The target was a putative antirestriction protein from Enterobacterales, possibly a single domain of it.

Target sequence: MNTQTPAAFHVDRYVKMRFLPMLFSHDYVRAEHNVFLYASRFLSGYDGCEWEFIVLKKGGGFMQPCAAEWHFVSPDNGADLALSAEAAGLVITALVLNHRSWMYDRHDEPELCEHYCQRFRQLLAYAETHCEAAAIFRALD

The starting binder, a 79-residue minibinder: MSEKEKKAEKVLEEIIEVLEDEEKRKILRQIVKDARDIAPLDEILKFGGKVSKELLGRFLTKEEVEEINEILKRNGYSR

Backbone model:
């Protein structure tokens, strides 16, 4: 019986170099920079932090900024929300995955585009079941 | 091009010159190009110090991070 296996789980430090190419593609340095930029732009008071890597049981994952909670503020859609670290990580990672899928579509890179689309779909499927789903999807709106 | 945009462009070129390796310069240019899809360059530079610290040990050396942060600070982009 597999009901006790978590849908998402933390990975330790020694797998970090495998996690980033799994979540992103061979351009994972650029994608990770996007994560930090989005965090700096949208998470009030973000001044760098330790990030945890979370693998999803059904595929993909996300990066999670370590703090008790975050204040997400977006002038783009008017969001002004309190989020847990996990919810903030879901939002920031989803924004990056979506942006990069769109970027690769514009640049006629269909394999890269499909990779990011798959990771985005996997992440949203997890987010739909999250206890903060309403806030998460408001932030992404 | 506004004075703010001209200043940001000059600061960016100064930051790129910190990196002696031409392949690293190319990668940094690609990083900035990706970021400019998201935000104006002057806003990207405001967050540059935080982001450069996050990249320490993966892409940037400690010396490169220190030099980049000094450039950002003296040009009013860092806290």

The site centred on a helical stretch of the target running from V29 to R41, flanked by a loop around Y46 and another helix bearing H99, R100, M103 and R106. The binder met this surface with its second and third helices. Every structure and outcome here came from computational prediction, and binding was never measured.

Each candidate added substitutions to the baseline, the leading design at that point, and was compared with it. Substitutions always refer to binder positions.

## Candidate 1

F47V+G48D was predicted to bind far better than the starting design. In the binder's third helix, F47 had rested against target L37, S40 and R41, whereas the smaller valine settled against F36 and L37. Glycine 48 had made no steady contact, but aspartate hydrogen-bonded to target H33. A closer hydrophobic fit and a new polar anchor may both have contributed, although binder E54 lost its hydrogen bonds to the target loop. This became the baseline.

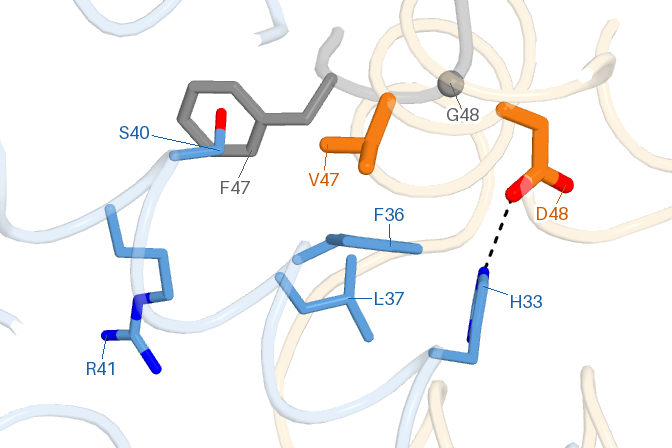
F47V+G48D near target H33, F36 and L37, with old side chains gray, new ones orange and target residues blue. Here and below, any dashes link polar atoms that lie close in one sampled model; the text follows the consensus of the predictions, so the two can differ.

## Candidate 2

D37Q+F59H scored above the baseline. In the second helix, D37 had formed a salt bridge with target R106; the longer glutamine hydrogen-bonded to that arginine and also reached M103. Histidine 59 only grazed target V29, which phenylalanine had leaned against. Binder D34 gained a hydrogen bond to target N34. The added reach at 37 was a plausible, unisolated cause, and both substitutions were carried forward.

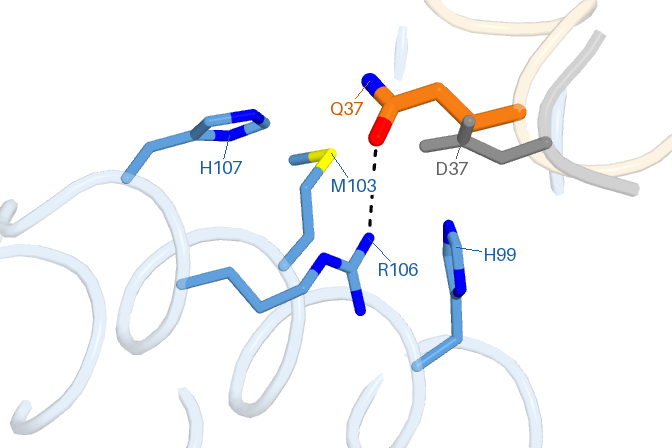
D37Q beside target M103, R106 and H107.

## Candidate 3

Q37E+K50R was expected to hurt binding. Glutamate 37 kept the contact with target M103, formed a salt bridge with R106 and hydrogen-bonded to H107, all apparently favorable. In the third helix, arginine 50 gained a salt bridge with target D47 but lost the lysine's hydrogen bond to the Y46 backbone. That loss, or the loss of the bond between binder D34 and target N34, may have outweighed the gains. The baseline stayed.

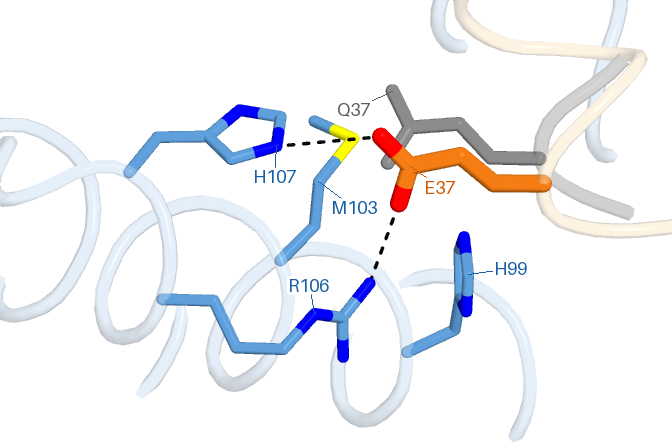
Q37E with target M103, R106 and H107.

## Candidate 4

I38K+A39L scored far below the baseline. I38, in the second helix, had nestled among target N34, L37, Y38 and H99, with its backbone hydrogen-bonded to R41. The loop residue A39 had only brushed R41. The variant could not be placed reliably, so its contacts were unknown. Putting a charge into that largely nonpolar niche was probably costly, and the pair was dropped.

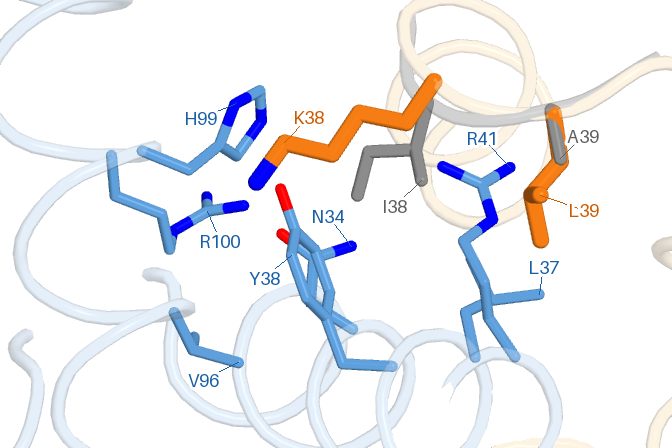
I38K+A39L, overlaid on the baseline pose, near target L37, Y38, R41 and H99.

## Candidate 5

By the score, D48L+R58E was far inferior. Both positions lay in the third helix, where D48 had hydrogen-bonded to target H33 and R58 had paired with target E32. Leucine cannot make that hydrogen bond, and glutamate would set like charges together. No dependable binding arrangement emerged, and neither substitution was kept.

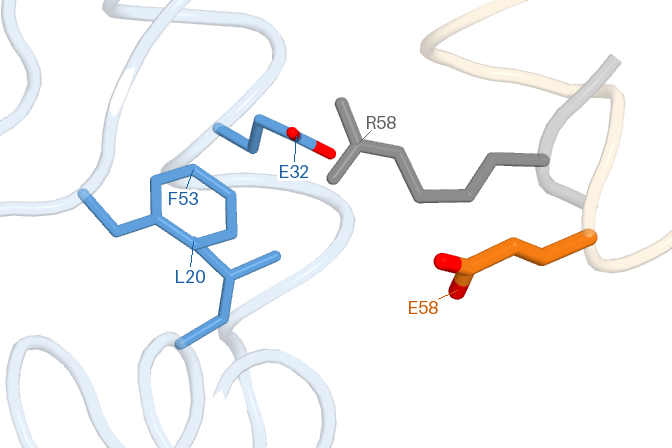
R58E, laid onto the baseline pose, near target L20, E32 and F53.

## Candidate 6

D34T+I44L was predicted to bind far worse, and the baseline stood. From the second helix, D34 had bridged target R30 and R100 and hydrogen-bonded to N34, while I44 had only skimmed target H33 and L37. The variant's placement was uncertain. Since neutral threonine cannot form salt bridges, position 34 seemed the likelier cause.

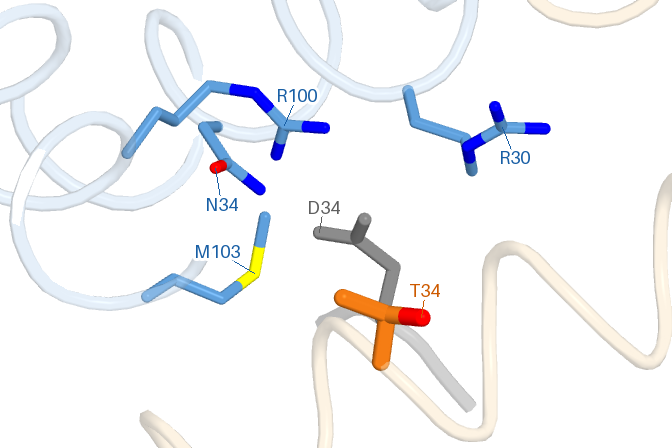
D34T, superimposed on the baseline pose, among target R30, N34 and R100.

## Candidate 7

I31Q+Q37K was expected to hurt greatly. I31, in the second helix, had covered target V29 and H33, and Q37 had hydrogen-bonded to target R106. The prediction found no convincing complex. Glutamine probably suited the nonpolar contact poorly, and lysine would have brought positive charge toward an arginine. Both were discarded.

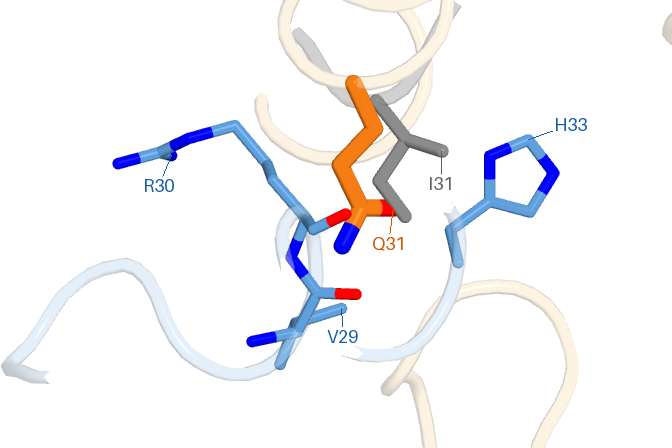
I31Q, overlaid on the baseline pose, beside target V29, R30 and H33.

## Candidate 8

D48E+V51L scored far below the baseline and was set aside. Glutamate 48 preserved the hydrogen bond to target H33. In the same helix, V51 had sat against target F36 and Y46, but leucine touched Y46 and D47 instead, and binder V47 also lost F36. Leaving this aromatic ring less covered may explain the decline, though the longer acid could have contributed.

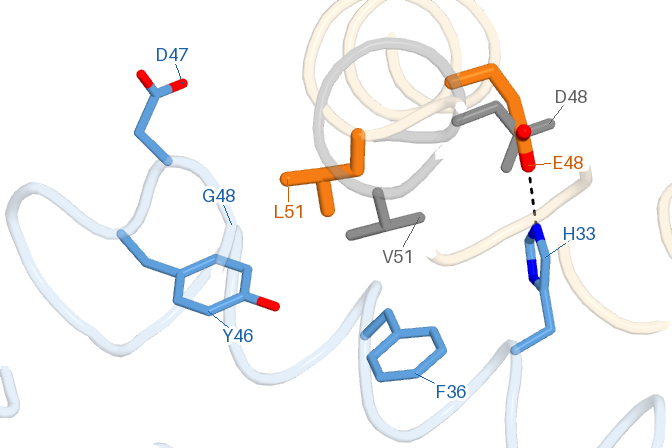
V51L+D48E with target H33, F36, Y46 and D47.

## Candidate 9

G49R+V51I was far inferior by the score. G49, in the third helix, had no lasting target contact, and isoleucine added just one carbon to the valine facing target F36 and Y46. Yet the variant had no trustworthy placement. Crowding at 51 was possible, but the contacts did not settle the cause. The baseline was retained.

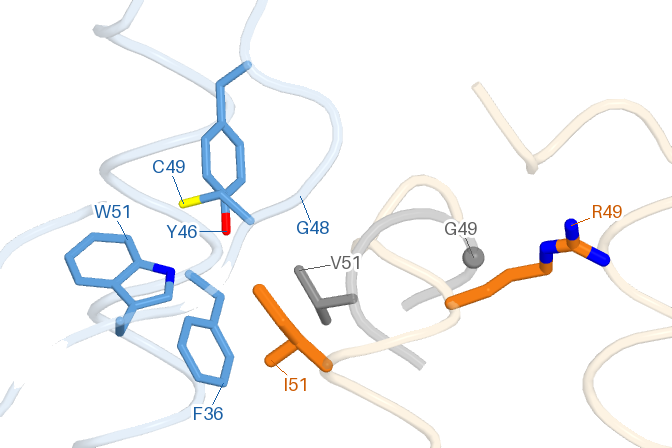
V51I+G49R near target F36, Y46 and C49.

## Candidate 10

With E43L+V51A, predicted binding was far worse. E43, in the third helix, had formed a salt bridge with target R41, which leucine could not replace. Alanine 51 would offer less surface to target F36 and Y46. Either loss might explain why no reliable complex was found, and neither substitution was adopted.

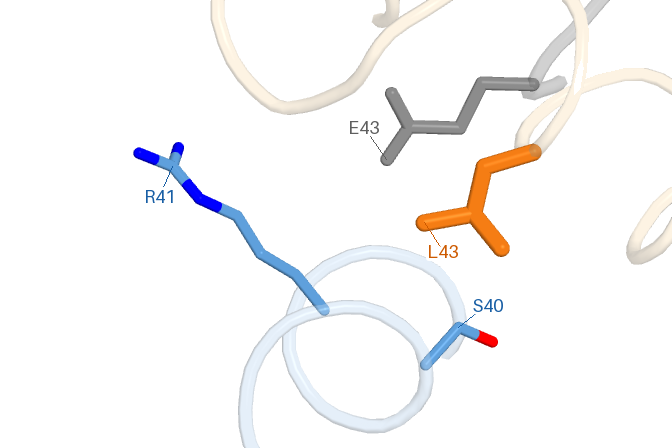
E43L beside target S40 and R41.

## Candidate 11

I38R+R79L was expected to hurt severely, leaving the baseline unchanged. Arginine put a large cation where I38 had fitted against target L37, Y38 and H99, close to R41. Leucine at the binder's C-terminus removed the charge that had paired with target D47. The modelled arrangement was unreliable, so these remained likely costs rather than traced ones.

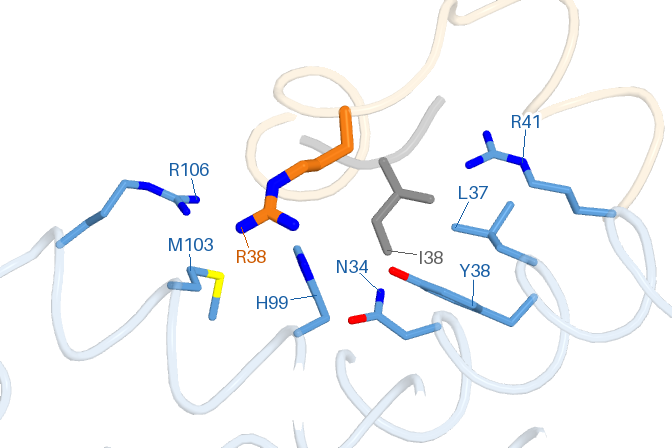
I38R, laid onto the baseline pose, near target L37, Y38, R41 and H99.

## Candidate 12

D34Y+I38L scored far below the baseline. Tyrosine replaced the compact acid between target R30 and R100 with a bulky neutral ring. Leucine kept position 38 hydrophobic but changed its branching against target L37 and Y38. The variant could not be positioned with confidence and was dropped. The missing charge could have sufficed, so leucine's own effect stayed unknown.

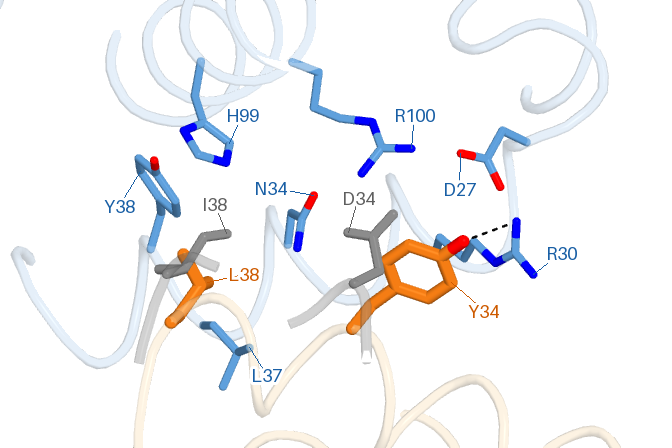
D34Y+I38L among target R30, L37, Y38 and R100.

## Candidate 13

I31V+Q37E was predicted to bind better. Valine 31 kept the isoleucine's contacts with target V29 and H33 and added R30. Glutamate 37 stayed against target M103, turned the hydrogen bond with R106 into a salt bridge and reached H107. Nearby, binder I27 met target V29 and binder Q30 met target R30. This became the baseline.

Q37E had made the same contacts in candidate 3, and the bond between binder D34 and target N34 vanished both times. The opposite outcomes therefore pointed to the partners: K50R probably hurt, I31V helped, or both.

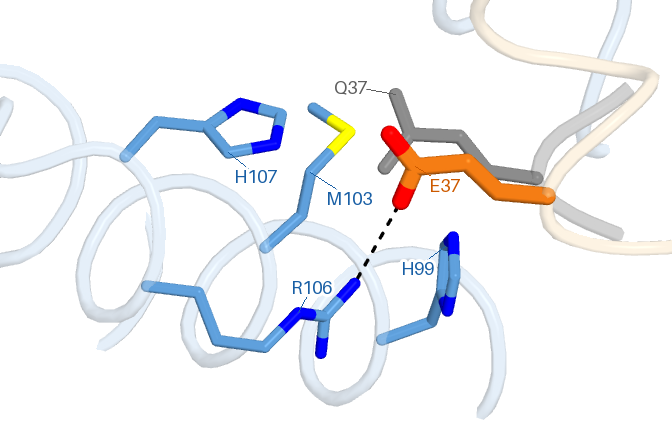
Q37E facing target M103, R106 and H107.

## Candidate 14

V47F+K50R was far inferior to the new baseline by the score, and was not kept. Phenylalanine retained the valine's contacts with target F36, L37 and S40 and added Y46. Arginine 50 paired with target D47 but lost the lysine's hydrogen bonds to S40 and the Y46 backbone, while binder E54 let go of target C49. The larger side chains may have disturbed the fit along this loop.

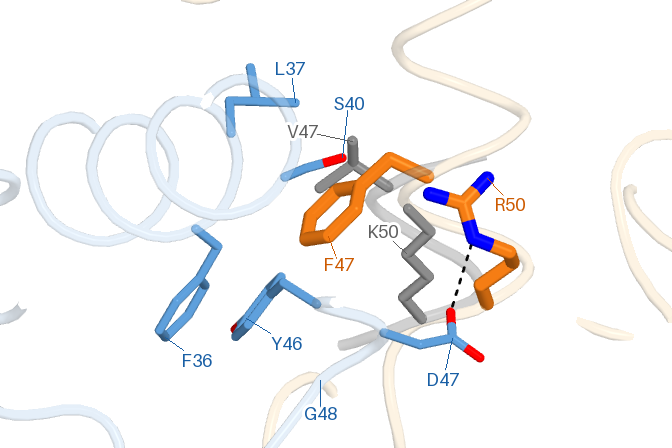
V47F+K50R near target F36, L37, S40, Y46 and D47.

## Candidate 15

A39F+N69D was predicted to bind far worse. Phenylalanine 39 lay against target L37 and R41, where alanine had made only glancing contact with R41. Position 69, in the fourth helix, had no steady contact before or after. However, binder I27, Q30 and V31 lost contacts around target V29 and R30, suggesting that the ring shifted the second helix. The baseline stayed.

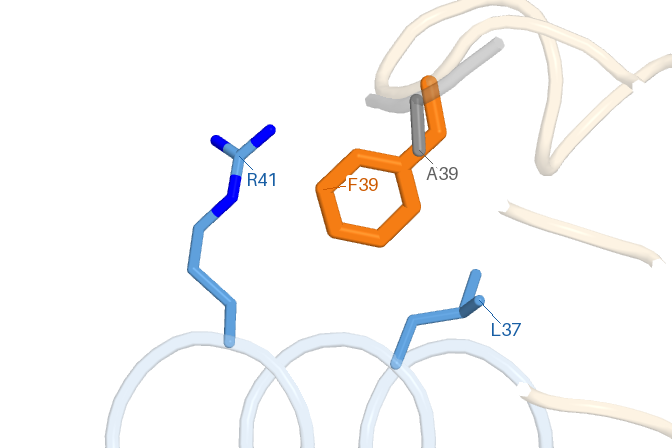
A39F beside target L37 and R41.

## Candidate 16

A39F+K50R scored below the baseline. The ring touched target L37, Y38 and R41, but the same contacts around target V29 and R30 disappeared. Arginine 50 again gained a salt bridge with target D47 while giving up the Y46 backbone bond. Local gains apparently failed to repay these losses, and the pair was discarded.

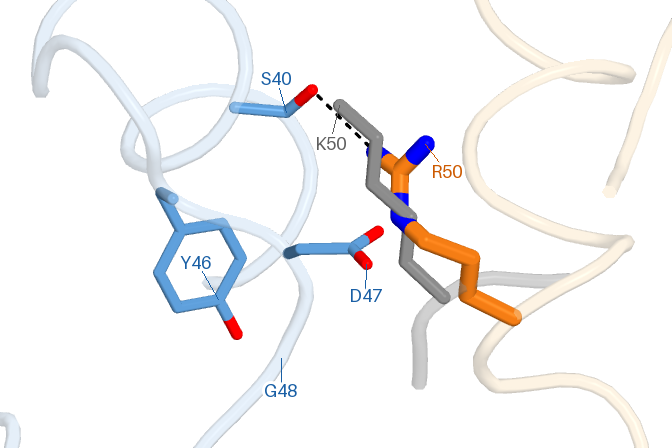
K50R with target S40, Y46 and D47.

## Candidate 17

A39F+H59F was expected to hurt substantially. Phenylalanine 39 again met target L37 and R41, while phenylalanine 59, in the third helix, only grazed target V29, against which histidine had rested in this baseline. Binder Q30 lost its contact with target R30, D34 its salt bridge to that arginine, and I38 its backbone bond to target R41. This again suggested a displaced second helix, and neither substitution was retained.

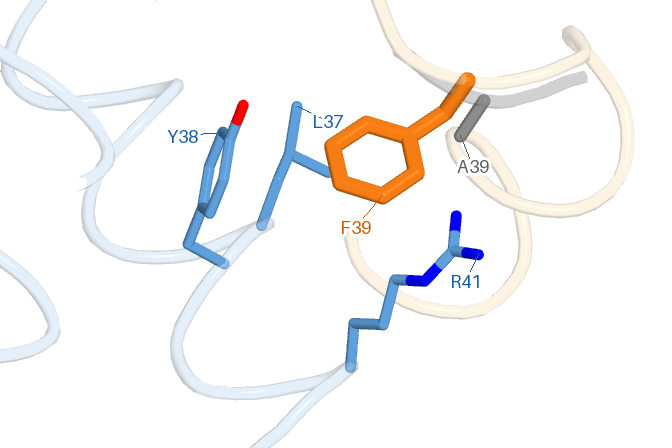
A39F near target L37, Y38 and R41.

## Candidate 18

V47D+K50Y scored far below the baseline. Aspartate put a charge where valine had faced target F36 and L37, and tyrosine removed the amine that had bonded to target S40 and the Y46 backbone. Either could account for the lack of a credible complex. The baseline remained.

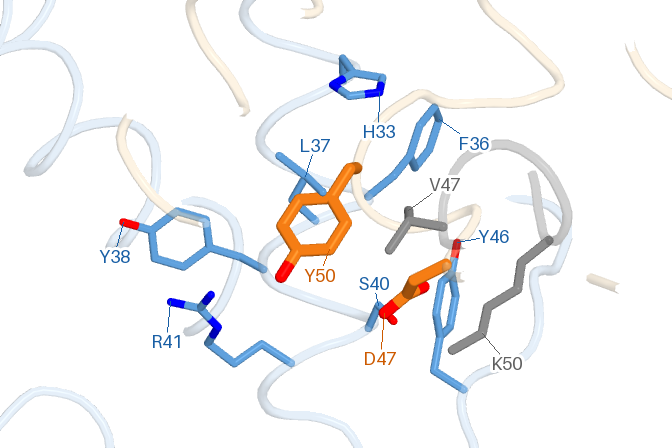
K50Y+V47D, overlaid on the baseline pose, near target F36, L37, S40 and Y46.

## What the target wants

The best design was candidate 13, which carried I31V+D37E+F47V+G48D+F59H relative to the start. It was predicted to bind far better than the starting binder, with a confidently modelled interface.

Final sequence: MSEKEKKAEKVLEEIIEVLEDEEKRKILRQVVKDAREIAPLDEILKVDGKVSKELLGRHLTKEEVEEINEILKRNGYSR

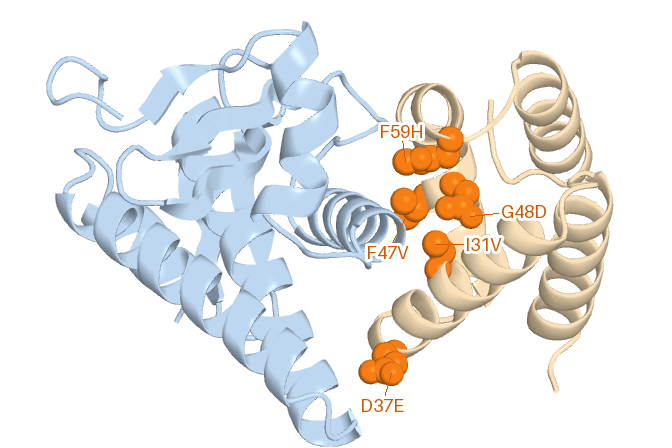
The final complex, with the target pale blue, the binder pale orange and side chains that differ from the start as orange spheres.

Because substitutions came in pairs, the preferences at individual positions were inferences. The predictions favored compact, branched hydrophobic residues at the centre: binder V31 against target V29 and H33, I38 against L37 and Y38, V47 against F36 and L37, and V51 against F36 and Y46.

Around these, they favored matched polar groups. Binder D34 bridged target R30 and R100, E37 reached R106 and H107, and D48 bonded to H33. Binder K50 held target S40 and the Y46 backbone, E54 bonded to the C49 backbone, and R58 and R79 paired with target E32 and D47, respectively.

The predictions argued against charge at binder positions 38 and 47, removing the acid at 34, and placing like charges together. Every candidate that resized V51, enlarged A39 or replaced K50 also scored below its baseline. Bulk that added a local contact often coincided with losses elsewhere, so the favored binder was one whose side chains let both helices sit against the target together.